# Swapping side chains on a minibinder for an IraD/Gp25-like protein

The target is a bacterial IraD/Gp25-like domain-containing protein.

Target sequence: MSGNESFLGTGFSFPISVDNTGNIAQSRYENSIADSIHIILSTSRGERVMRPDFGCNLNDLVFAPNNARTLALAKHYVEEALTRWEHRIVLQDVSVQSDPDRENQINVKIRYLVRSVNTYFNMVYPFYLERGELDTQSQLG

Starting binder sequence: DILFEILDKIEDTNAQLARAFKELKEARESGGDSKRIKELEKEIEELDISLHKLLRQYKKEYDAQ

Co-folded model of the target and the binder:
């Protein structure tokens, strides 16, 4: 019942044991790592003054067209940043796809192993594209 | 600025985590003392808790801009 795992531990008053199932047990490590990934990916390396090497070049793509080349660059930038700055994981796969319903959104799907608990996790990081400073996308659309 | 101060602390904590994790890996691979391994695991847990607080503080301040 892969599609129904969300109701096994969501909001119920049942006792929930921590194990390596990943869907029911939420640990401080899982939340901390997810927060770290969000900070790394959302922090632009384009800051010119104080922290030029922390963060991710993903934000350089904000004005790029939503096409296969942009998706490939996004994948590369995410892999580079997480390998550099998140040592608590072994990165398994980064998959980048355009959102089927939102033409200005790409979805970065990240699969990783948390070394300290030897448990696999997935997260999706949405990244929003902008059409430029004059916002001509809605007129051409 | 407060965002740069928090980020500096995040960077320091990540550096300590990277060193502790490397030492833990080396200890496990050399058949190391289980007491040493437990000490490193505790240190990593404490650093992770600290990092979690810093990341949430950073996001709160970042979103307030």
């Amino acid at each position: 019942m892969s599609g129904n795992e969300s109701f096994l531990g969501t909001g119920f008053s049942f006792p929930i044991s921590v194990d390596n199932t990943g869907n029911i047990a939420q640990s401080r490590y899982e939340n901390s790592i997810a927060d770290s990934i969000h900070i790394i990916l959302s922090t632009s390396r384009g800051e010119r003054v104080m922290r030029p090497d922390f963060g991710c070049n993903l934000n350089d793509l904000v004005f790029a067209p939503n096409n296969a080349r942009t998706l490939a660059l996004a994948k590369h930038y995410v892999e580079e940043a997480l390998t550099r700055w998140e040592h608590r994981i072994v990165l398994q796969d980064v998959s980048v796809q355009s959102d089927p319903d939102r033409e200005n959104q790409i979805n970065v799907k990240i699969r990783y192993l948390v070394r300290s608990v030897n448990t696999y996790f997935n997260m999706v990081y949405p990244f929003y594209l902008e059409r430029g400073e004059l916002d001509t996308q809605s007129q051409l659309g | 600025d407060i965002l740069f101060e928090i980020l500096d602390k995040i960077e320091d904590t990540n550096a300590q985590l990277a060193r502790a994790f490397k030492e833990l890996k080396e200890a496990r691979e050399s058949g190391g003392d289980s007491k040493r391994i437990k000490e490193l695991e505790k240190e990593i847990e404490e650093l992770d808790i600290s990092l979690h607080k810093l990341l949430r503080q950073y996001k709160k301040e970042y979103d307030a801009q």

Every structure here is computed, and every binding outcome is inferred from those structures rather than measured.

## Round 1: Phe21 to Tyr and Glu45 to Phe

The binder's Phe21, in its first helix, rests against the target's Arg115. Its Glu45, in the second helix, has no lasting contact. Do these swaps reduce predicted affinity?

Result: Yes, they reduce it, and the starting design stays. The variant has no reliable pose, so its contacts are unknown, and either swap could be responsible.

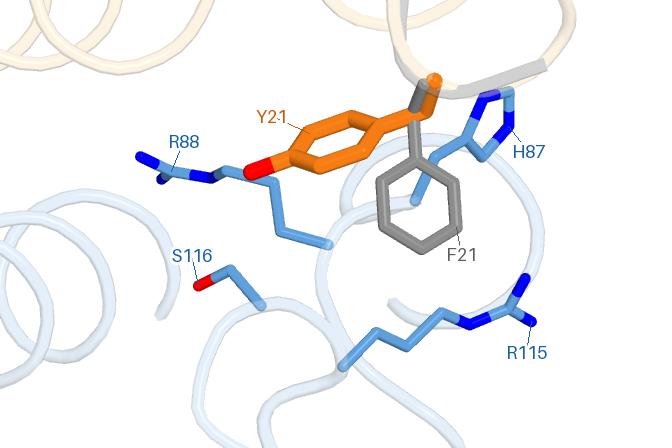
Phe21 to Tyr, overlaid on the earlier pose near the target's Arg88 and Arg115, with the old side chain gray, the new one orange and target residues blue. These views use one predicted model apiece and draw its polar contacts as dashes; the text goes by what most predictions agree on, which may be fewer bonds.

## Round 2: Ala18 to Phe and Ile49 to Met

The binder's Ala18 makes no consistent contact, and its Ile49 only grazes the target's Arg28. How do these swaps alter the way the binder recognises the target?

Result: Predicted recognition worsens. The model cannot place this variant with confidence, which leaves the cause unexplained.

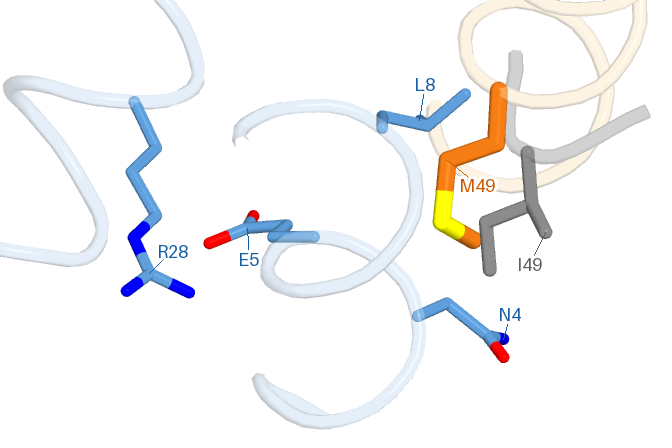
Ile49 to Met, with the target's Asn4, Glu5, Leu8 and Arg28.

## Round 3: Glu11 to Arg and Leu17 to Tyr

On the first helix, Glu11 brushes the target's Trp85 and Leu17 lies against the target's Arg88. How would you describe the impact of these swaps on binding?

Result: Negative, the prediction suggests. No dependable pose emerges. Reversing a charge on a helix that faces target arginines may be costly, but the bulkier tyrosine could also matter.

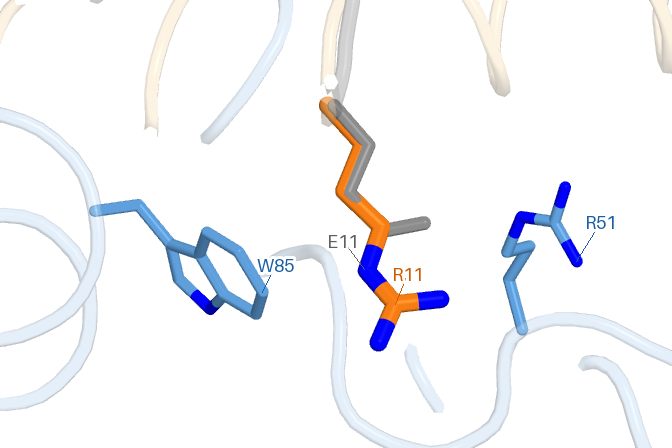
Glu11 to Arg, overlaid on the earlier pose, with the target's Arg51 and Trp85.

## Round 4: Phe21 to Gln

This swap alone replaces the binder's ring beside the target's Arg115 with a polar amide. Does the variant lose predicted affinity?

Result: Yes, predicted affinity is lost, and the pose is uncertain. A flat ring may cover the arginine better than glutamine can. The tyrosine variant also fared worse, though with a second swap, so a ring alone is no guarantee.

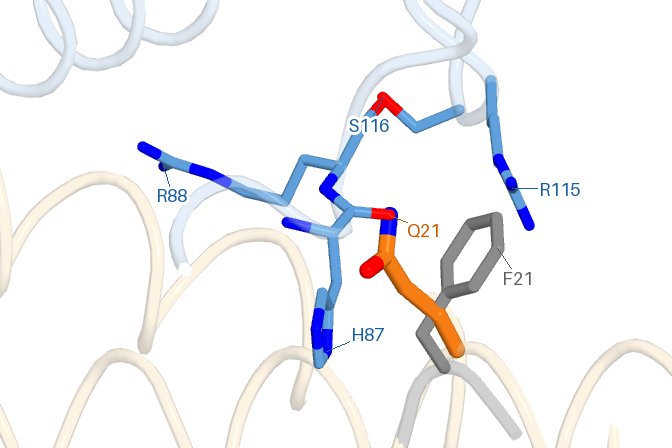
Phe21 to Gln, overlaid on the earlier pose, with the target's Arg115 and Ser116.

## Round 5: Leu7 to Gln

The binder's Leu7, in the first helix, leans on Phe54 in a target loop. Is glutamine here predicted to hold the target more firmly?

Result: Yes, far more firmly in the model, and this becomes the best design so far. Gln7 nestles against the target's Asp53, Phe54 and Trp85 and hydrogen bonds to the Phe54 backbone. The binder's Ile10 now reaches Phe54, while its Asn14 gains hydrogen bonds with the target's Trp85 backbone and His87.

Loops often leave backbone groups free to pair, which an amide can exploit and leucine cannot. That bond probably helps seat the whole helix.

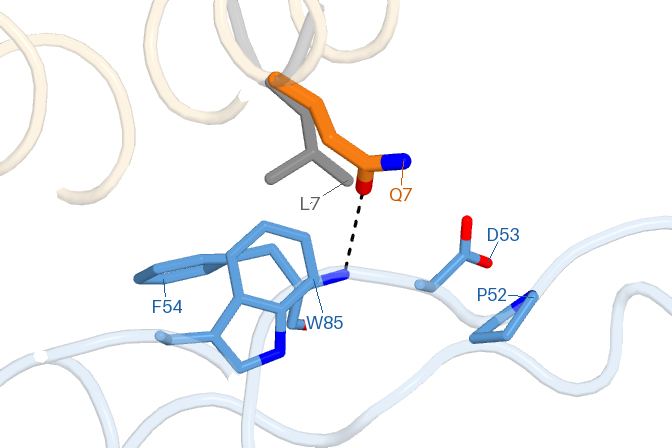
Leu7 to Gln, with the old binder overlaid on the new pose near the target's Asp53, Phe54 and Trp85.

## Round 6: Phe4 to Met and Glu45 to Pro

With Gln7 carried forward, the binder's Phe4 sits against the target's Arg51, and its Glu45 forms a salt bridge with the target's Arg28. Are these swaps neutral for binding?

Result: No, they are predicted to be highly detrimental. The pose moves, Met4 touches the target's Pro52 instead, and Pro45 has no stable partner. The binder's Asn14, Asp48 and Lys59 also lose contacts. Proline removes the charge and tends to distort helices, but the loss of the ring may contribute too.

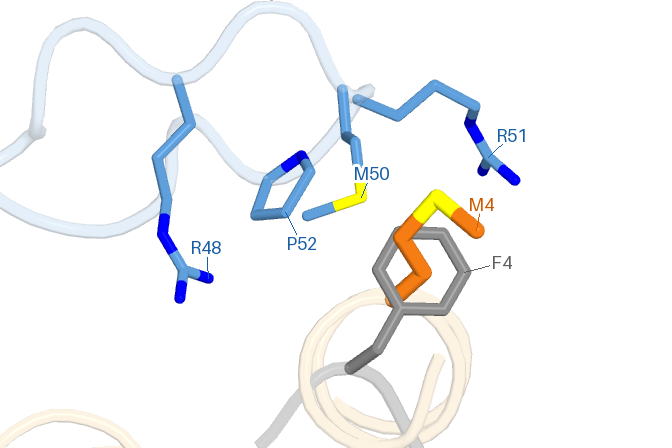
Phe4 to Met, with the target's Met50, Arg51 and Pro52.

## Round 7: Ile10 to Leu

The binder's Ile10 touches both Phe54 and Trp85 of the target. Does moving its branch point, by swapping to leucine, reduce predicted affinity?

Result: Yes, it reduces it sharply. Leu10 keeps Phe54 but misses Trp85, although the binder's Phe21 picks up the target's Ser116. The two side chains are the same size, so isoleucine's shape seems to be what fits these rings.

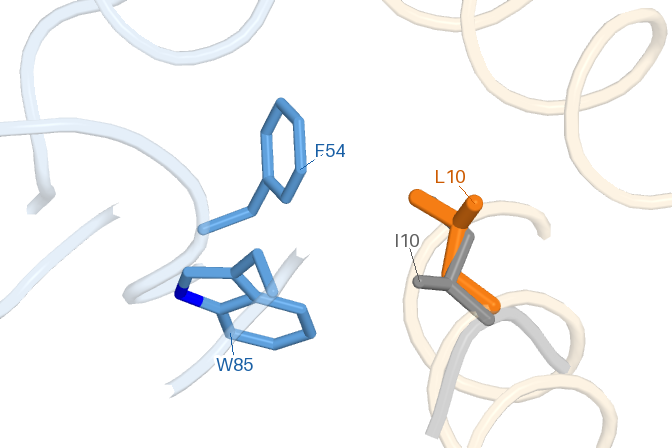
Ile10 to Leu, with the target's Phe54 and Trp85.

## Round 8: Tyr62 to Glu

Near the end of the second helix, Tyr62 lies on the target's Thr43 and hydrogen bonds to the backbone of its Ser44. How does glutamate here alter recognition?

Result: Predicted recognition worsens greatly. Glu62 still touches Thr43, but the backbone bond is gone. The binder's Asn14, Leu51 and Lys59 lose contacts, while its Phe21 and Asp48 gain some. Tyrosine's long, rigid reach and its hydroxyl probably pin down this end of the helix.

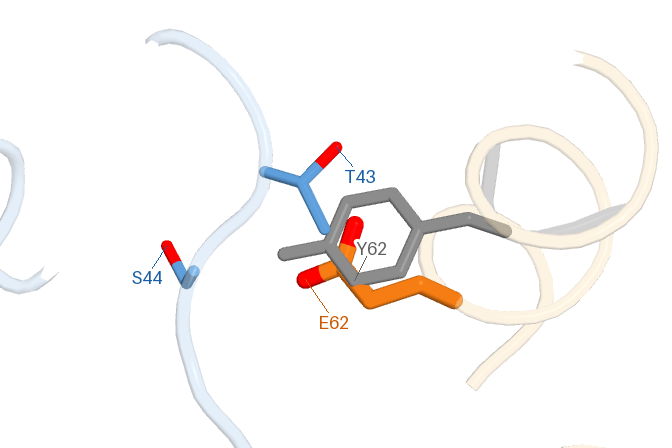
Tyr62 to Glu, with the target's Thr43 and Ser44.

## Round 9: Leu55 to Ile

The binder's Leu55, in the second helix, fits against the target's Ser36 and Phe54. What impact would you expect isoleucine to have on binding?

Result: A strongly negative one, by prediction. Ile55 holds no lasting contact, and the binder shifts. Its Leu17 and Phe21 leave the target's Arg88, and its Lys59 loses a bond to the target's Ser42 backbone. This site probably needs hydrophobic bulk farther from the backbone than isoleucine's branch puts it.

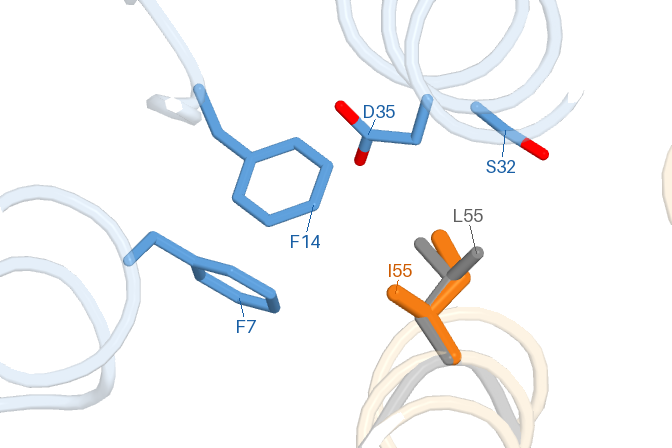
Leu55 to Ile, with the old binder overlaid on the new pose near the target's Phe7, Phe14, Ser32 and Asp35.

## Round 10: Gln7 to Leu and Tyr62 to Arg

The binder's Gln7 and Tyr62 hydrogen bond to the target backbone at Phe54 and Ser44, respectively. Does a variant with both replaced lose predicted affinity?

Result: Yes, a great deal is lost, and no trustworthy pose remains. Rounds 5 and 8 suggest that both original residues matter, though arginine's own effect cannot be separated.

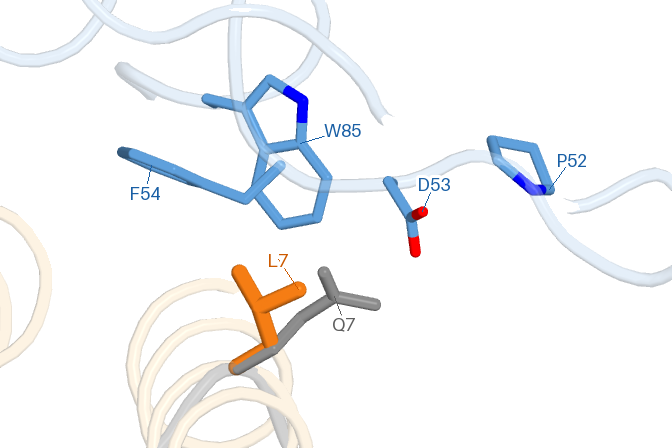
Gln7 to Leu, overlaid on the earlier pose, with the target's Asp53, Phe54 and Trp85.

## Round 11: Glu11 to Lys

In the best design so far, Glu11 forms a salt bridge with the target's Arg84 and rests on its Trp85. Would lysine be expected to hold the target more firmly?

Result: No, much less firmly in the prediction. Lys11 still touches Trp85, but it puts a positive charge beside Arg84, and the pose changes. Attraction has likely become repulsion, which also fits the arginine variant of round 3.

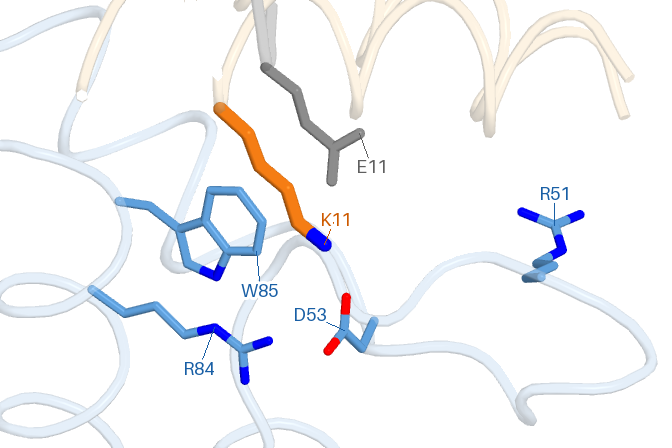
Glu11 to Lys, with the target's Arg84 and Trp85.

## Round 12: Ile10 to Glu

This swap puts an acid where the binder's Ile10 meets the target's Phe54 and Trp85. Is it a neutral change for binding?

Result: No, it is computed to be very detrimental, with no convincing pose. Burying a carboxylate against these rings would probably cost it its water. Together with round 7, this suggests that both hydrophobicity and shape matter here.

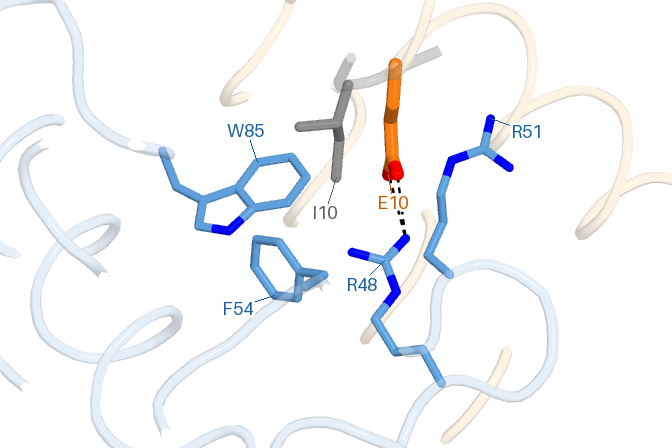
Ile10 to Glu, with the target's Arg48, Arg51, Phe54 and Trp85.

## Round 13: Leu51 to Met

The binder's Leu51, in the second helix, presses against the target's Arg88. Does methionine reduce predicted affinity?

Result: Yes, it reduces it greatly. Met51 only skims Arg88, while the binder's Phe21 gains the target's Ser116. Branched leucine may support the arginine better than a slender, flexible chain, though the contacts hardly explain so large a drop.

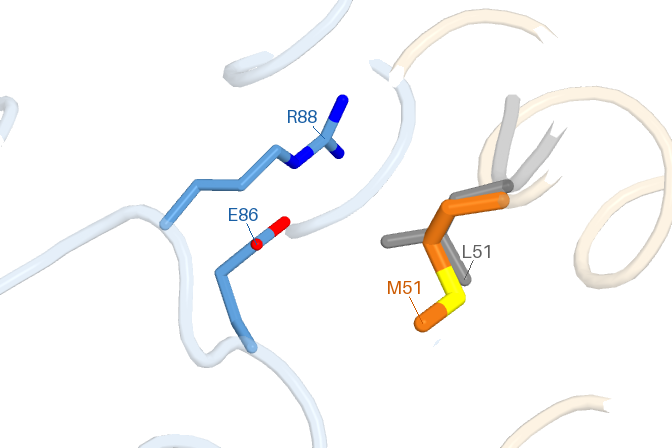
Leu51 to Met, with the target's Glu86 and Arg88.

## Round 14: Phe4 to Tyr and Leu55 to Phe

The binder's Phe4 touches the target's Arg51, and its Leu55 touches the target's Ser36 and Phe54. How does this pair of swaps alter recognition?

Result: Predicted recognition improves, giving a new best design so far. Tyr4 keeps Arg51 and adds a hydrogen bond to the target's Asp53. Phe55 keeps leucine's partners and also reaches Ile39 and Ile40 on a target helix. At the target's Arg88, the binder's Asp48 gains a bond through its backbone, while Leu17 and Phe21 lose touch.

The larger ring plausibly fills a hydrophobic patch, and the hydroxyl finds a polar partner, but neither swap can take the credit alone.

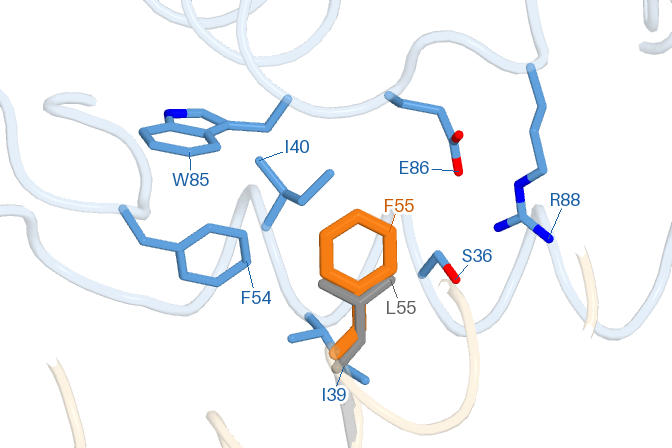
Leu55 to Phe, with the target's Ser36, Ile39, Ile40 and Phe54.

## Round 15: Ala18 to Asp

The binder now carries Tyr4, Gln7 and Phe55, and its Ala18 still has no regular partner. How would you describe the impact of aspartate there?

Result: Positive, according to the prediction, and the swap is kept. Asp18 rests on the target's His87, hydrogen bonds to it and forms a salt bridge with the target's Arg115. Farther along the helix, the binder's Leu3 and Tyr4 gain contacts with the target's Arg51–Pro52 stretch, while Gln7 gives up some with that loop.

A short acid seems well matched to this basic spot, which the phenylalanine of round 2 could not serve in the same way.

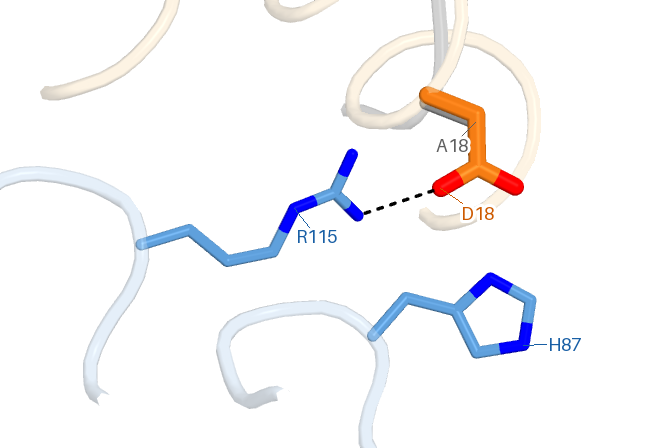
Ala18 to Asp, with the target's His87 and Arg115.

## Round 16: Phe55 to Glu

The binder's Phe55 covers the target's Ser36, Ile39, Ile40 and Phe54. Does the glutamate variant lose predicted affinity?

Result: Yes, it loses much of it, and the model finds no secure pose. A charge is probably ill suited to this largely nonpolar patch, which accepts leucine or phenylalanine.

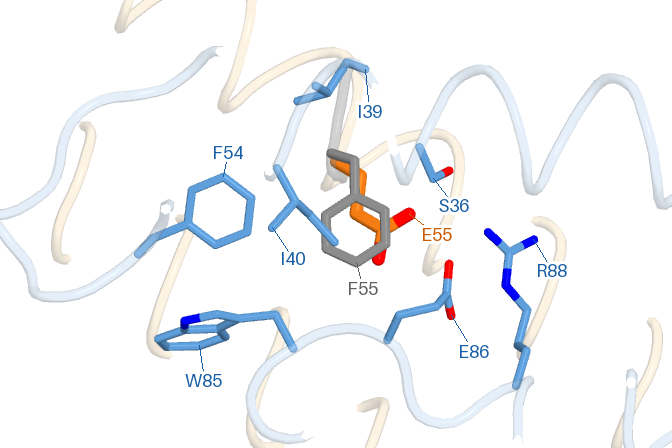
Phe55 to Glu, overlaid on the earlier pose, with the target's Ile39, Ile40 and Phe54.

## Round 17: Lys38 to Ala and Lys42 to Arg

Neither lysine, both in the binder's second helix, makes lasting contact with the target. Are these swaps predicted to hold the target more firmly?

Result: No, about as firmly, so they are not carried forward. Ala38 and Arg42 also stay clear of the target, which likely explains the indifference.

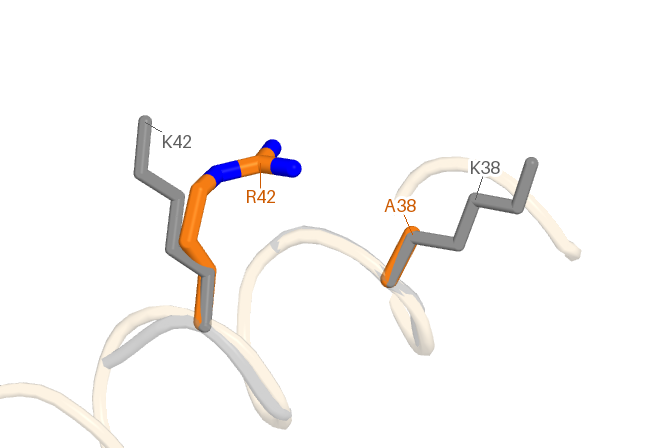
Lys38 to Ala and Lys42 to Arg, with the old binder overlaid on the new pose and no target residue near enough to draw.

## The best design and what the target wants

The best design overall comes from round 15 and carries Tyr4, Gln7, Asp18 and Phe55. It is predicted to bind far better than the start, with a confidently modelled interface.

Final sequence: DILYEIQDKIEDTNAQLDRAFKELKEARESGGDSKRIKELEKEIEELDISLHKLFRQYKKEYDAQ

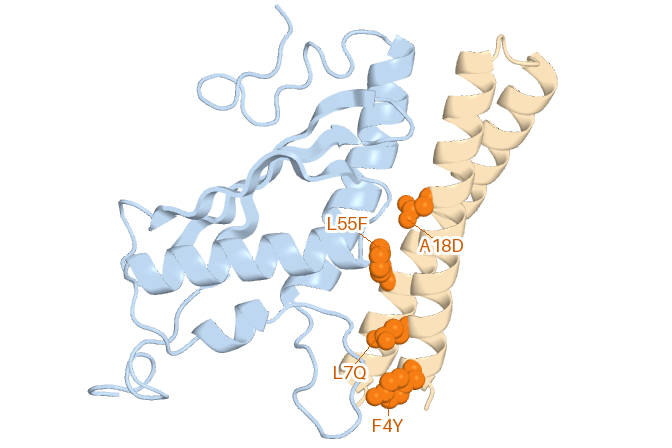
The whole final complex, with the target pale blue, the binder pale orange and side chains that differ from the start as orange spheres.

On the binder's first helix, the predictions favor glutamine at position 7 to bond with the target backbone at Asp53 and Phe54, and isoleucine at 10 against the target's Phe54 and Trp85. They favor acids at 11 and 18, facing the target's Arg84 and Arg115, and phenylalanine at 21. Tyrosine at 4 suits the target's Met50–Pro52 loop, though its benefit is seen only together with Phe55.

On the second helix, they favor leucine at 51 against the target's Arg88, a far-reaching hydrophobic side chain such as phenylalanine at 55, and tyrosine at 62 to bond with the target's Ser44 backbone. The binder's Asn14, Asp48, His52, Arg56 and Lys59 add polar contacts, but no swap tests them.

The predictions argue against acids at binder positions 10, 55 and 62, and against positive charge at 11. Even mild-looking hydrophobic swaps call for caution: leucine at 10, methionine at 51 and isoleucine at 55 each carry a large predicted cost.